The starting design was a nanobody directed at a DUF2399 domain-containing protein from Streptomyces; the target sequence may represent just one domain. All structures here were computed, and every effect on binding comes from calculation rather than experiment.

Target: MDALASAGCVFAYHGDFDWPGIALANRVMQRYAAEPWRMSAVDYEYLATRAQLNGTPSIALIGPSSEAAWDKELAPTMDALGIALHEEAALDLLLEDLG

Starting nanobody: QVQLVESGGGLVQPGGSLRLSCAASGSISSIYSIGWYRQAPGKQRELVAHIDSGGSTYYADSVKGRFTISRDNAKNTVYLQMNSLKPEDTAVYYCNEDGLKRVGGGYLIYGSPSSWGQGTQVTVSS

Folding the sequences together gives this model.
Amino acid sequence: MDALASAGCVFAYHGDFDWPGIALANRVMQRYAAEPWRMSAVDYEYLATRAQLNGTPSIALIGPSSEAAWDKELAPTMDALGIALHEEAALDLLLEDLG
Amino acid sequence: QVQLVESGGGLVQPGGSLRLSCAASGSISSIYSIGWYRQAPGKQRELVAHIDSGGSTYYADSVKGRFTISRDNAKNTVYLQMNSLKPEDTAVYYCNEDGLKRVGGGYLIYGSPSSWGQGTQVTVSS
């Protein structure tokens, strides 16, 4: 990955929607100059809603909050819904973006 | 430059099975993550199954329970086992390597162009 960043490749990142995940996403995006990949507040709301419609058990959002450097609305939206999502929740959409 | 080659397609009756292979041609290379896609005439190409370098898998709902994606790291080959085939599975099947990587518990992709191979035809017909 470091060689690709040195060559000027454009990166995009999608991580967990939980507070450690947001903190990690900030660091990864800074390290690789990566853009958020389906990681907005709107994306979070859609994925949380879809998980409920699919009958996926809710995961409680716990721990100290972290601001998302890429979207000021993400942390407040996550606080409001109180739901954590693993990165796999979006995997089909991410793979669709590649296809 | 390394190309991926699809094989294993054919004509099969409904309820039958086929195993597709996705292998590097020419120079040996590592296969990091592979998606199997299919395209029926007049339809958009759709993702069928995906496997990453760590062995994590994803399946489209239409094939869950019937298709199994797997990899053989020693042969640098990814397989799609297709069981209980239906006429609606008729399509050209393609594999494609992407730049998807696991980083910090998430997914990182780099923007490099990918090209599709010729694919392998699967026909399910009585």
């Amino acid at each position: 990955m470091d060689a690709l960043a040195s060559a000027g490749c454009v990166f995009a990142y999608h991580g967990d929607f939980d507070w450690p995940g947001i903190a990690l996403a900030n660091r990864v995006m800074q390290r690789y100059a990566a853009e958020p990949w389906r990681m907005s507040a709107v994306d979070y709301e859609y994925l949380a809603t879809r998980a409920q419609l699919n009958g996926t058990p809710s995961i409680a959002l716990i721990g100290p909050s972290s601001e998302a450097a890429w979207d000021k609305e993400l942390a407040p939206t996550m606080d409001a819904l109180g739901i954590a999502l693993h990165e796999e929740a979006a995997l089909d959409l991410l793979l669709e973006d590649l296809g | 430059q390394v190309q991926l080659v699809e094989s294993g397609g054919g004509l099969v009756q409904p309820g039958g099975s086929l195993r597709l292979s996705c292998a590097a041609s020419g120079s040996i290379s590592s296969i990091y993550s592979i998606g199997w896609y299919r395209q029926a005439p007049g339809k958009q190409r759709e993702l069928v199954a995906h496997i990453d370098s760590g062995g994590s898998t994803y399946y489209a709902d239409s094939v869950k329970g019937r298709f199994t994606i797997s990899r053989d790291n020693a042969k640098n080959t990814v397989y799609l086992q297709m069981n209980s085939l239906k006429p609606e599975d008729t399509a050209v099947y393609y594999c494609n390597e992407d730049g998807l990587k696991r980083v910090g518990g998430g997914y990182l992709i780099y923007g490099s162009p990918s090209s599709w191979g010729q694919g392998t035809q699967v026909t399910v017909s009585s």

Residues are numbered sequentially along each chain, not by an antibody scheme. The nanobody's CDR3 ran alongside a target strand and the loop before it, with Tyr107, Ile109 and Gly111 hydrogen-bonding, backbone to backbone, to target His14, Ala12 and Val10. Nanobody Arg102 formed a salt bridge with target Glu87, while Leu47 in the framework and His50 and Tyr58 in CDR2 gathered around Leu95 on a target helix.

## Trial 1: Gly106→Arg + Ile109→Arg

The predicted consequence of Gly106→Arg + Ile109→Arg was weakened binding. Nanobody Gly106 had lain close to target residues 13 to 15, and Ile109 had rested against target Ala12, Trp37 and Leu98. The variant could not be placed reliably. A charged arginine seems ill suited to that nonpolar patch, but either mutation could have been responsible.

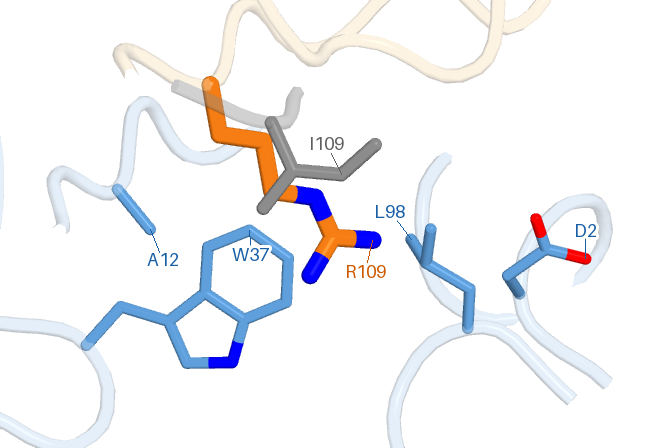
Ile109→Arg near target Ala12, Trp37 and Leu98, with the old side chain gray, the new one orange and target residues blue. Dashes in these pictures mark polar contacts in a single prediction; the description keeps to bonds found in a majority of the models.

## Trial 2: Ile109→Leu

What Ile109→Leu produced was much tighter predicted binding. The leucine kept the backbone bond to target Ala12 and the contacts with Trp37 and Leu98, losing only the packing against Ala12. Leucine branches one carbon farther from the backbone than isoleucine, so the gain may reflect a better-fitting shape. This variant became the running best.

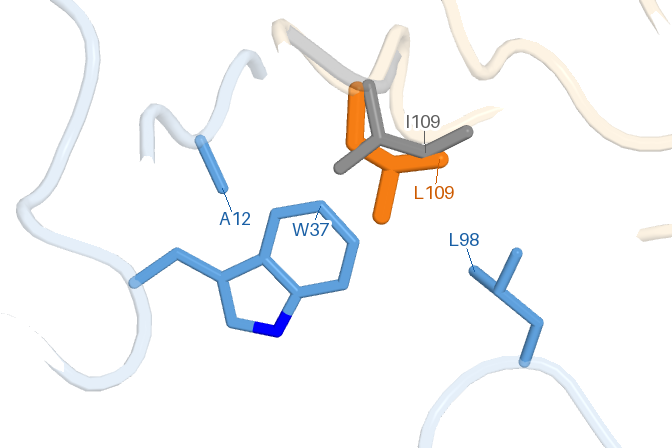
Ile109→Leu beside target Ala12, Trp37 and Leu98.

## Trial 3: Tyr107→Asn

The Tyr107→Asn variant was predicted to be a far worse binder than the running best. Besides its backbone bond to target His14, the tyrosine had leaned on target Glu87, Leu91 and Leu94. No dependable pose emerged with asparagine, which is probably too small and polar to stand in for the ring.

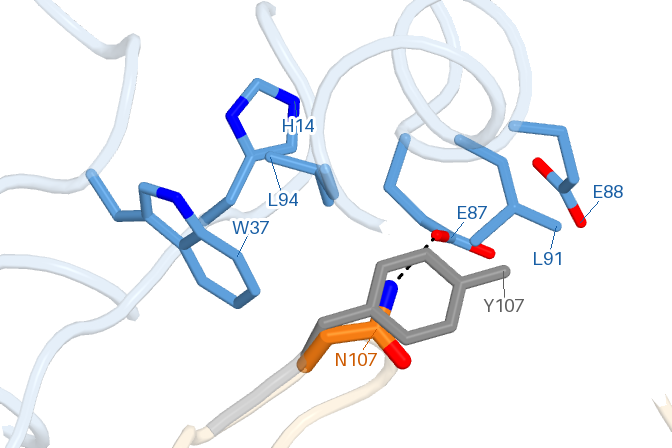
Tyr107→Asn among target His14, Glu87, Leu91 and Leu94.

## Trial 4: Asp98→Asn

Asp98→Asn had the computed consequence of weakening binding. This CDR3 residue touched target Leu98 with or without its charge. The losses came farther along the loop, where Tyr110 left target Cys9 and Gly111 lost its backbone bond to target Val10, suggesting a shift in how CDR3 lay.

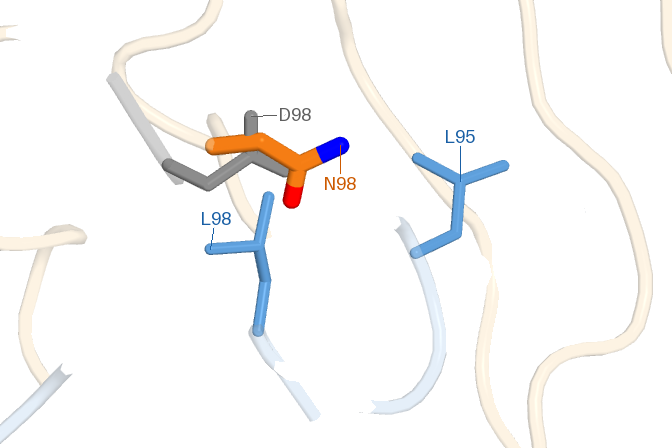
Asp98→Asn near target Leu95 and Leu98.

## Trial 5: Asp98→Asn + Gly111→Ala

What Asp98→Asn + Gly111→Ala produced in the model was weaker binding. Nanobody Ala111 held the backbone bond to target Val10, and Gly106 gained a hydrogen bond to target Tyr13, but Asn98 no longer stayed against target Leu98. Since Asp98→Asn had also fallen short alone, the alanine could not be singled out.

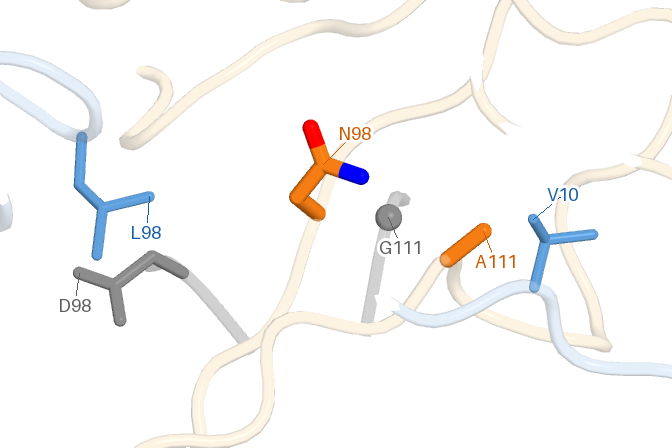
Gly111→Ala + Asp98→Asn with target Val10 and Leu98.

## Trial 6: Ile34→Thr + Asp98→Asn

The Ile34→Thr + Asp98→Asn variant was modelled as a better binder than the running best. Position 34, in CDR1, had no persistent target contact before or after, and Asn98 still touched target Leu98. Nanobody Tyr37 and Asn96 gained hydrogen bonds to the backbone of target Gly99 and Leu98, respectively, while Tyr110 left target Cys9.

Comparison with trial 4 shows that the threonine made the difference when Asn98 was present, perhaps by altering the support beneath CDR3. Both mutations were carried forward.

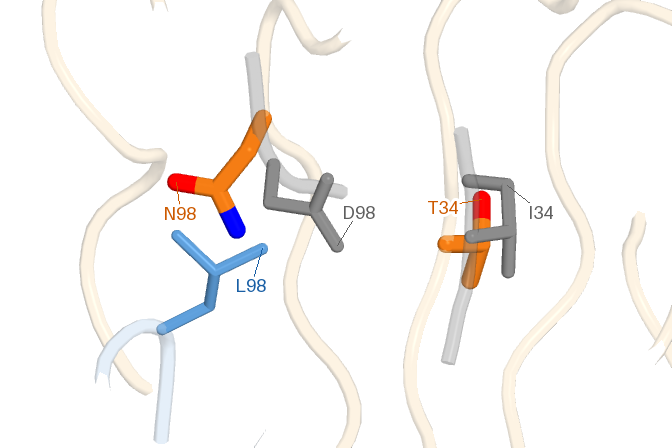
Asp98→Asn + Ile34→Thr, shown with target Leu98.

## Trial 7: Tyr58→Asn + Leu109→Ile

The expected consequence of Tyr58→Asn + Leu109→Ile was greatly weakened binding. Nanobody Tyr58 had covered target Leu91, Asp92 and Leu95, and Leu109 had met target Leu4, Trp37 and Leu98. The variant's position on the target was uncertain. Undoing trial 2 probably contributed, and losing the ring against the helix may have added to the cost.

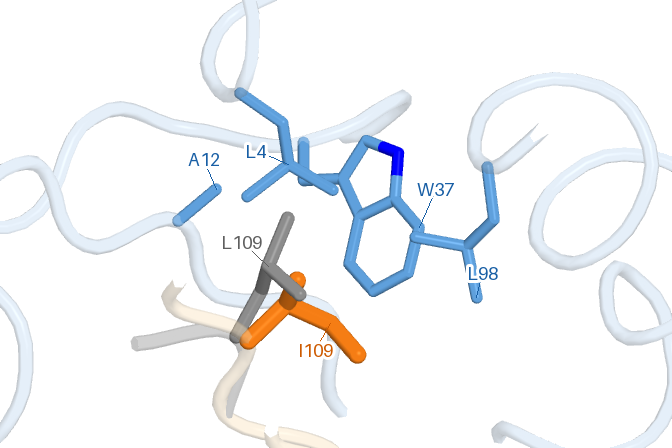
Leu109→Ile near target Leu4, Ala12, Trp37 and Leu98.

## Trial 8: Gly99→Glu + Val103→Ile

Gly99→Glu + Val103→Ile produced tighter computed binding. Nanobody position 99 stayed out of lasting contact, while Ile103 kept valine's backbone hydrogen bond to target Tyr13 and its contact with target Val28. Nanobody Tyr107 actually lost its packing against target Glu87, Leu91 and Leu94.

The contacts therefore did not explain the gain. Isoleucine may fill the space better, or glutamate may restrict the loop's flexibility, but neither was tried alone. Both entered the running best.

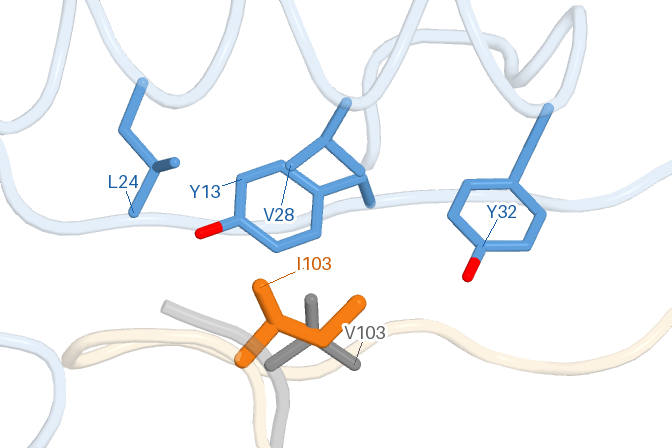
Val103→Ile among target Tyr13, Leu24, Val28 and Tyr32.

## Trial 9: His50→Val + Ser112→Tyr

By prediction, the His50→Val + Ser112→Tyr variant was a much poorer binder than the running best. Nanobody His50 had touched target Leu95, whereas Ser112 had no regular partner. With no trustworthy pose for the variant, a lost helix contact and crowding by the new tyrosine both remained possible causes.

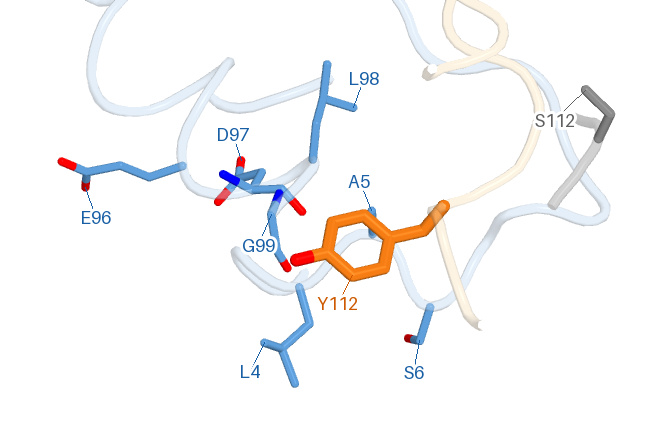
Ser112→Tyr, laid onto the earlier design's pose, near target Leu4, Ala5 and residues 96 to 99.

## Trial 10: Ile103→Arg

The modelled consequence of Ile103→Arg was sharply weakened binding. The arginine kept neither the bond to target Tyr13 nor the contact with Val28. Nanobody Leu108 also came away from target Phe11 and Tyr32, and Tyr110 from Phe11, despite gains at nanobody Leu47 and Tyr107. A long, charged side chain apparently could not settle into this hydrophobic site and disturbed its neighbors.

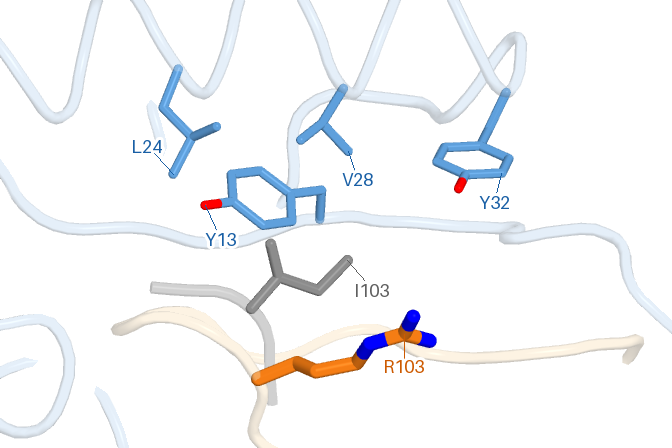
Ile103→Arg beside target Tyr13, Leu24, Val28 and Tyr32.

## Trial 11: Gly111→Trp

What Gly111→Trp produced was far weaker predicted binding. Glycine had only grazed target Cys9, Val10 and Phe11; tryptophan lay against target Ala5 and Val10 and made a backbone bond to Val10. Nanobody Leu47 and Tyr107 gained contacts too, but Ile103 left target Val28. Accommodating the ring may have displaced the loop: more contacts need not mean a better fit.

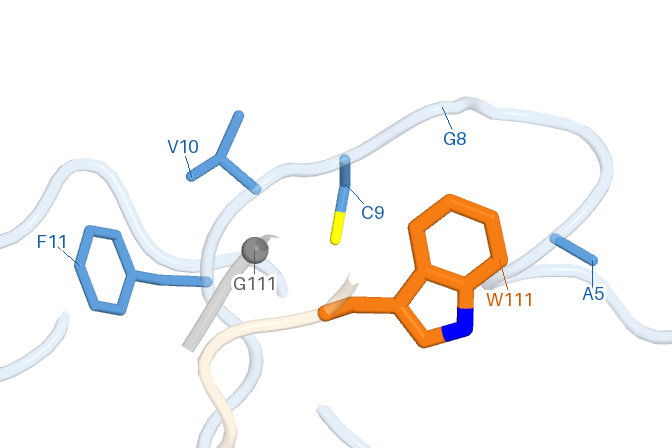
Gly111→Trp near target Ala5, Cys9, Val10 and Phe11.

## Trial 12: Leu100→Pro + Pro113→Lys

The Leu100→Pro + Pro113→Lys variant was expected to bind much less well than the running best. Nanobody Leu100 had rested on target Trp37, while Pro113 had made no sustained contact. No convincing complex was obtained. Adding or removing proline changes which backbone shapes are available, so either mutation could have distorted CDR3, quite apart from the loss of leucine's nonpolar surface.

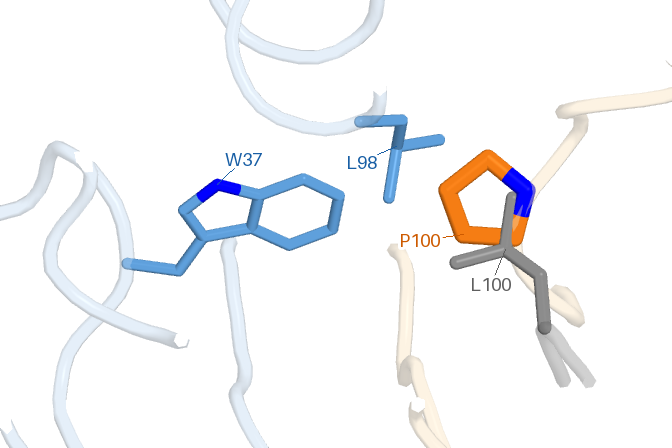
Leu100→Pro next to target Trp37 and Leu98.

## Trial 13: Gly111→His

The predicted consequence of Gly111→His was weakened binding, though less so than with tryptophan. Where glycine had skimmed the target loop, histidine touched target Val10 and bonded to its backbone. Nothing was lost elsewhere, so the cost may lie in backbone strain or in partly burying a polar ring.

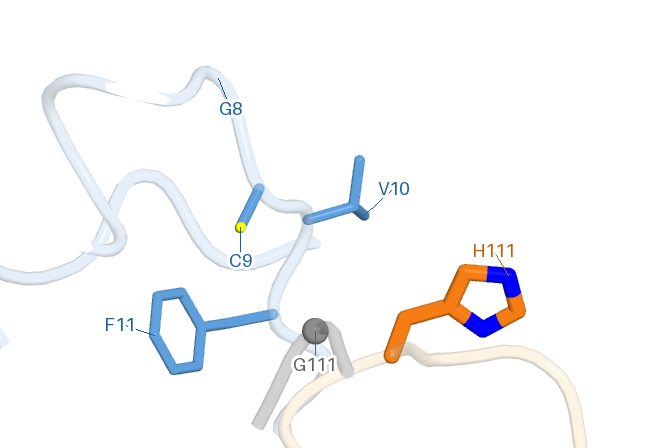
Gly111→His alongside target Gly8, Cys9, Val10 and Phe11.

## Trial 14: Arg102→Tyr

Arg102→Tyr produced much weaker binding in the calculation. The salt bridge to target Glu87 gave way to a glancing contact. Neighboring Ile103 traded its hydrogen bond to target Tyr13 for packing, and Tyr107 regained contact with target Glu87 and Leu94. Neutral tyrosine cannot balance the glutamate's charge, which probably accounts for much of the loss.

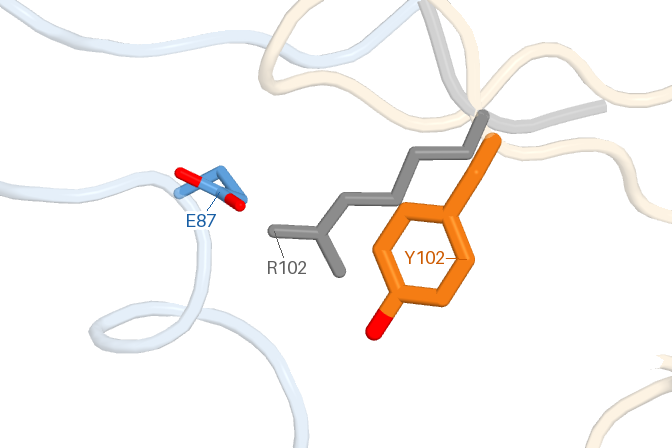
Arg102→Tyr opposite target Glu87.

## Trial 15: Tyr107→Ser

The Tyr107→Ser variant was computed to be a far worse binder than the running best. Serine preserved the backbone bond to target His14 and added a hydrogen bond to target Glu87. Nanobody Asn98 gained a bond to the backbone of target Leu98, while Tyr58 lost contact with target Asp92.

Together with trial 3, this suggests that the ring's bulk mattered, even though its packing against the target helix came and went between models.

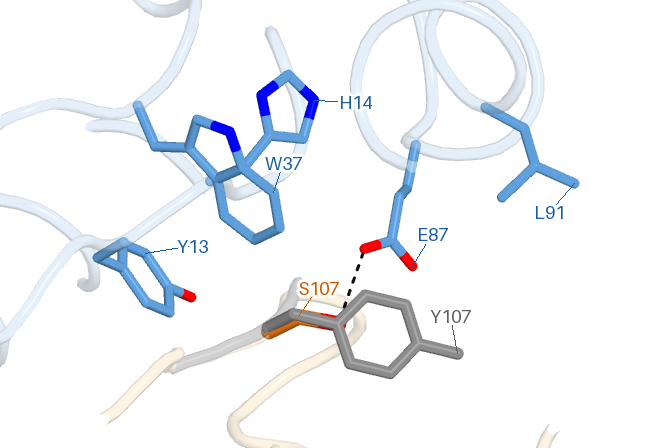
Tyr107→Ser among target His14, Trp37, Glu87 and Leu91.

## Trial 16: Gly111→Asn

The consequence of Gly111→Asn was a steep drop in predicted binding. Like histidine, asparagine replaced glycine's light touch with packing and a backbone bond at target Val10, so the contacts did not explain the drop. Nor did size alone, since the larger histidine cost less. The loop may need glycine's backbone freedom here.

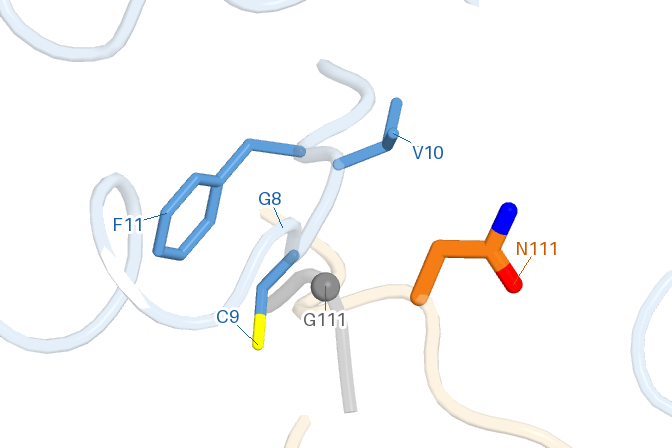
Gly111→Asn beside target Gly8, Cys9, Val10 and Phe11.

## Trial 17: Tyr58→Arg + Gly106→Val

What Tyr58→Arg + Gly106→Val produced was much weaker modelled binding. Nanobody Tyr58 had lain across target Leu91, Asp92 and Leu95, and Gly106 had brushed target Tyr13, His14 and Gly15. Arginine could in principle pair with Asp92, but no reliable pose was found. Losing the aromatic surface or crowding the loop with valine could each explain this.

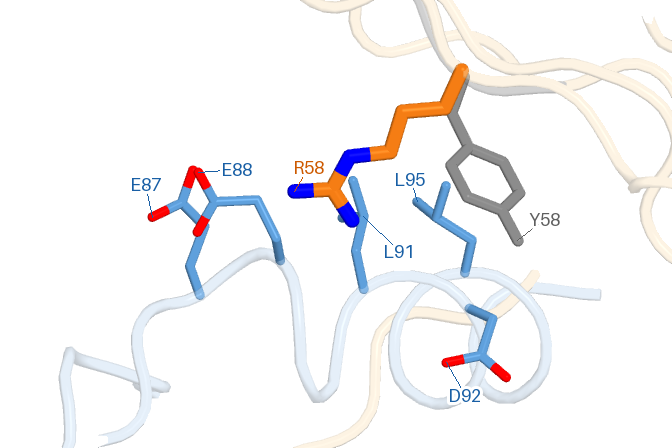
Tyr58→Arg, laid onto the earlier design's pose, near target Leu91, Asp92 and Leu95.

## The final design and its lessons

The best design overall came from trial 8 and carried Ile34→Thr + Asp98→Asn + Gly99→Glu + Val103→Ile + Ile109→Leu. Its interface was modelled with confidence, and it was predicted to bind far better than the start.

Final nanobody: QVQLVESGGGLVQPGGSLRLSCAASGSISSIYSTGWYRQAPGKQRELVAHIDSGGSTYYADSVKGRFTISRDNAKNTVYLQMNSLKPEDTAVYYCNENELKRIGGGYLLYGSPSSWGQGTQVTVSS

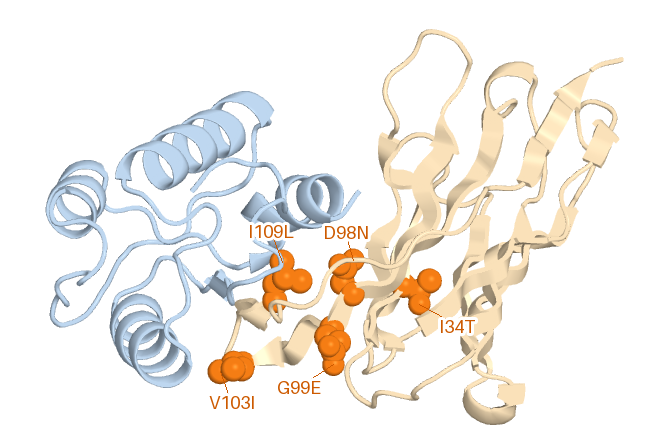
The final complex, with the target pale blue, the nanobody pale orange and side chains that differ from the start as orange spheres.

The predictions favor a CDR3 that pairs its backbone with target Ala12 and His14 and covers the nearby hydrophobic surface. On the nanobody, that means leucine rather than isoleucine at 109 against target Trp37 and Leu98, a branched nonpolar residue at 103 against target Val28, tyrosine at 107, and arginine at 102 for target Glu87. Nanobody Asn98 was favored only in company with Thr34.

Nanobody Leu108 and Tyr110 covered target Phe11, and Leu47 met target Leu95, but none was varied. His50, Tyr58, Leu100 and Gly106 were changed only in pairs, all unfavorably, so keeping them is prudent though less firmly supported.

The predictions argue against arginine at the hydrophobic site around nanobody position 103, and probably 109, against small polar residues at 107, and against replacing Gly111. Modest changes that preserved the loop's fit did better than bulky ones that added contacts.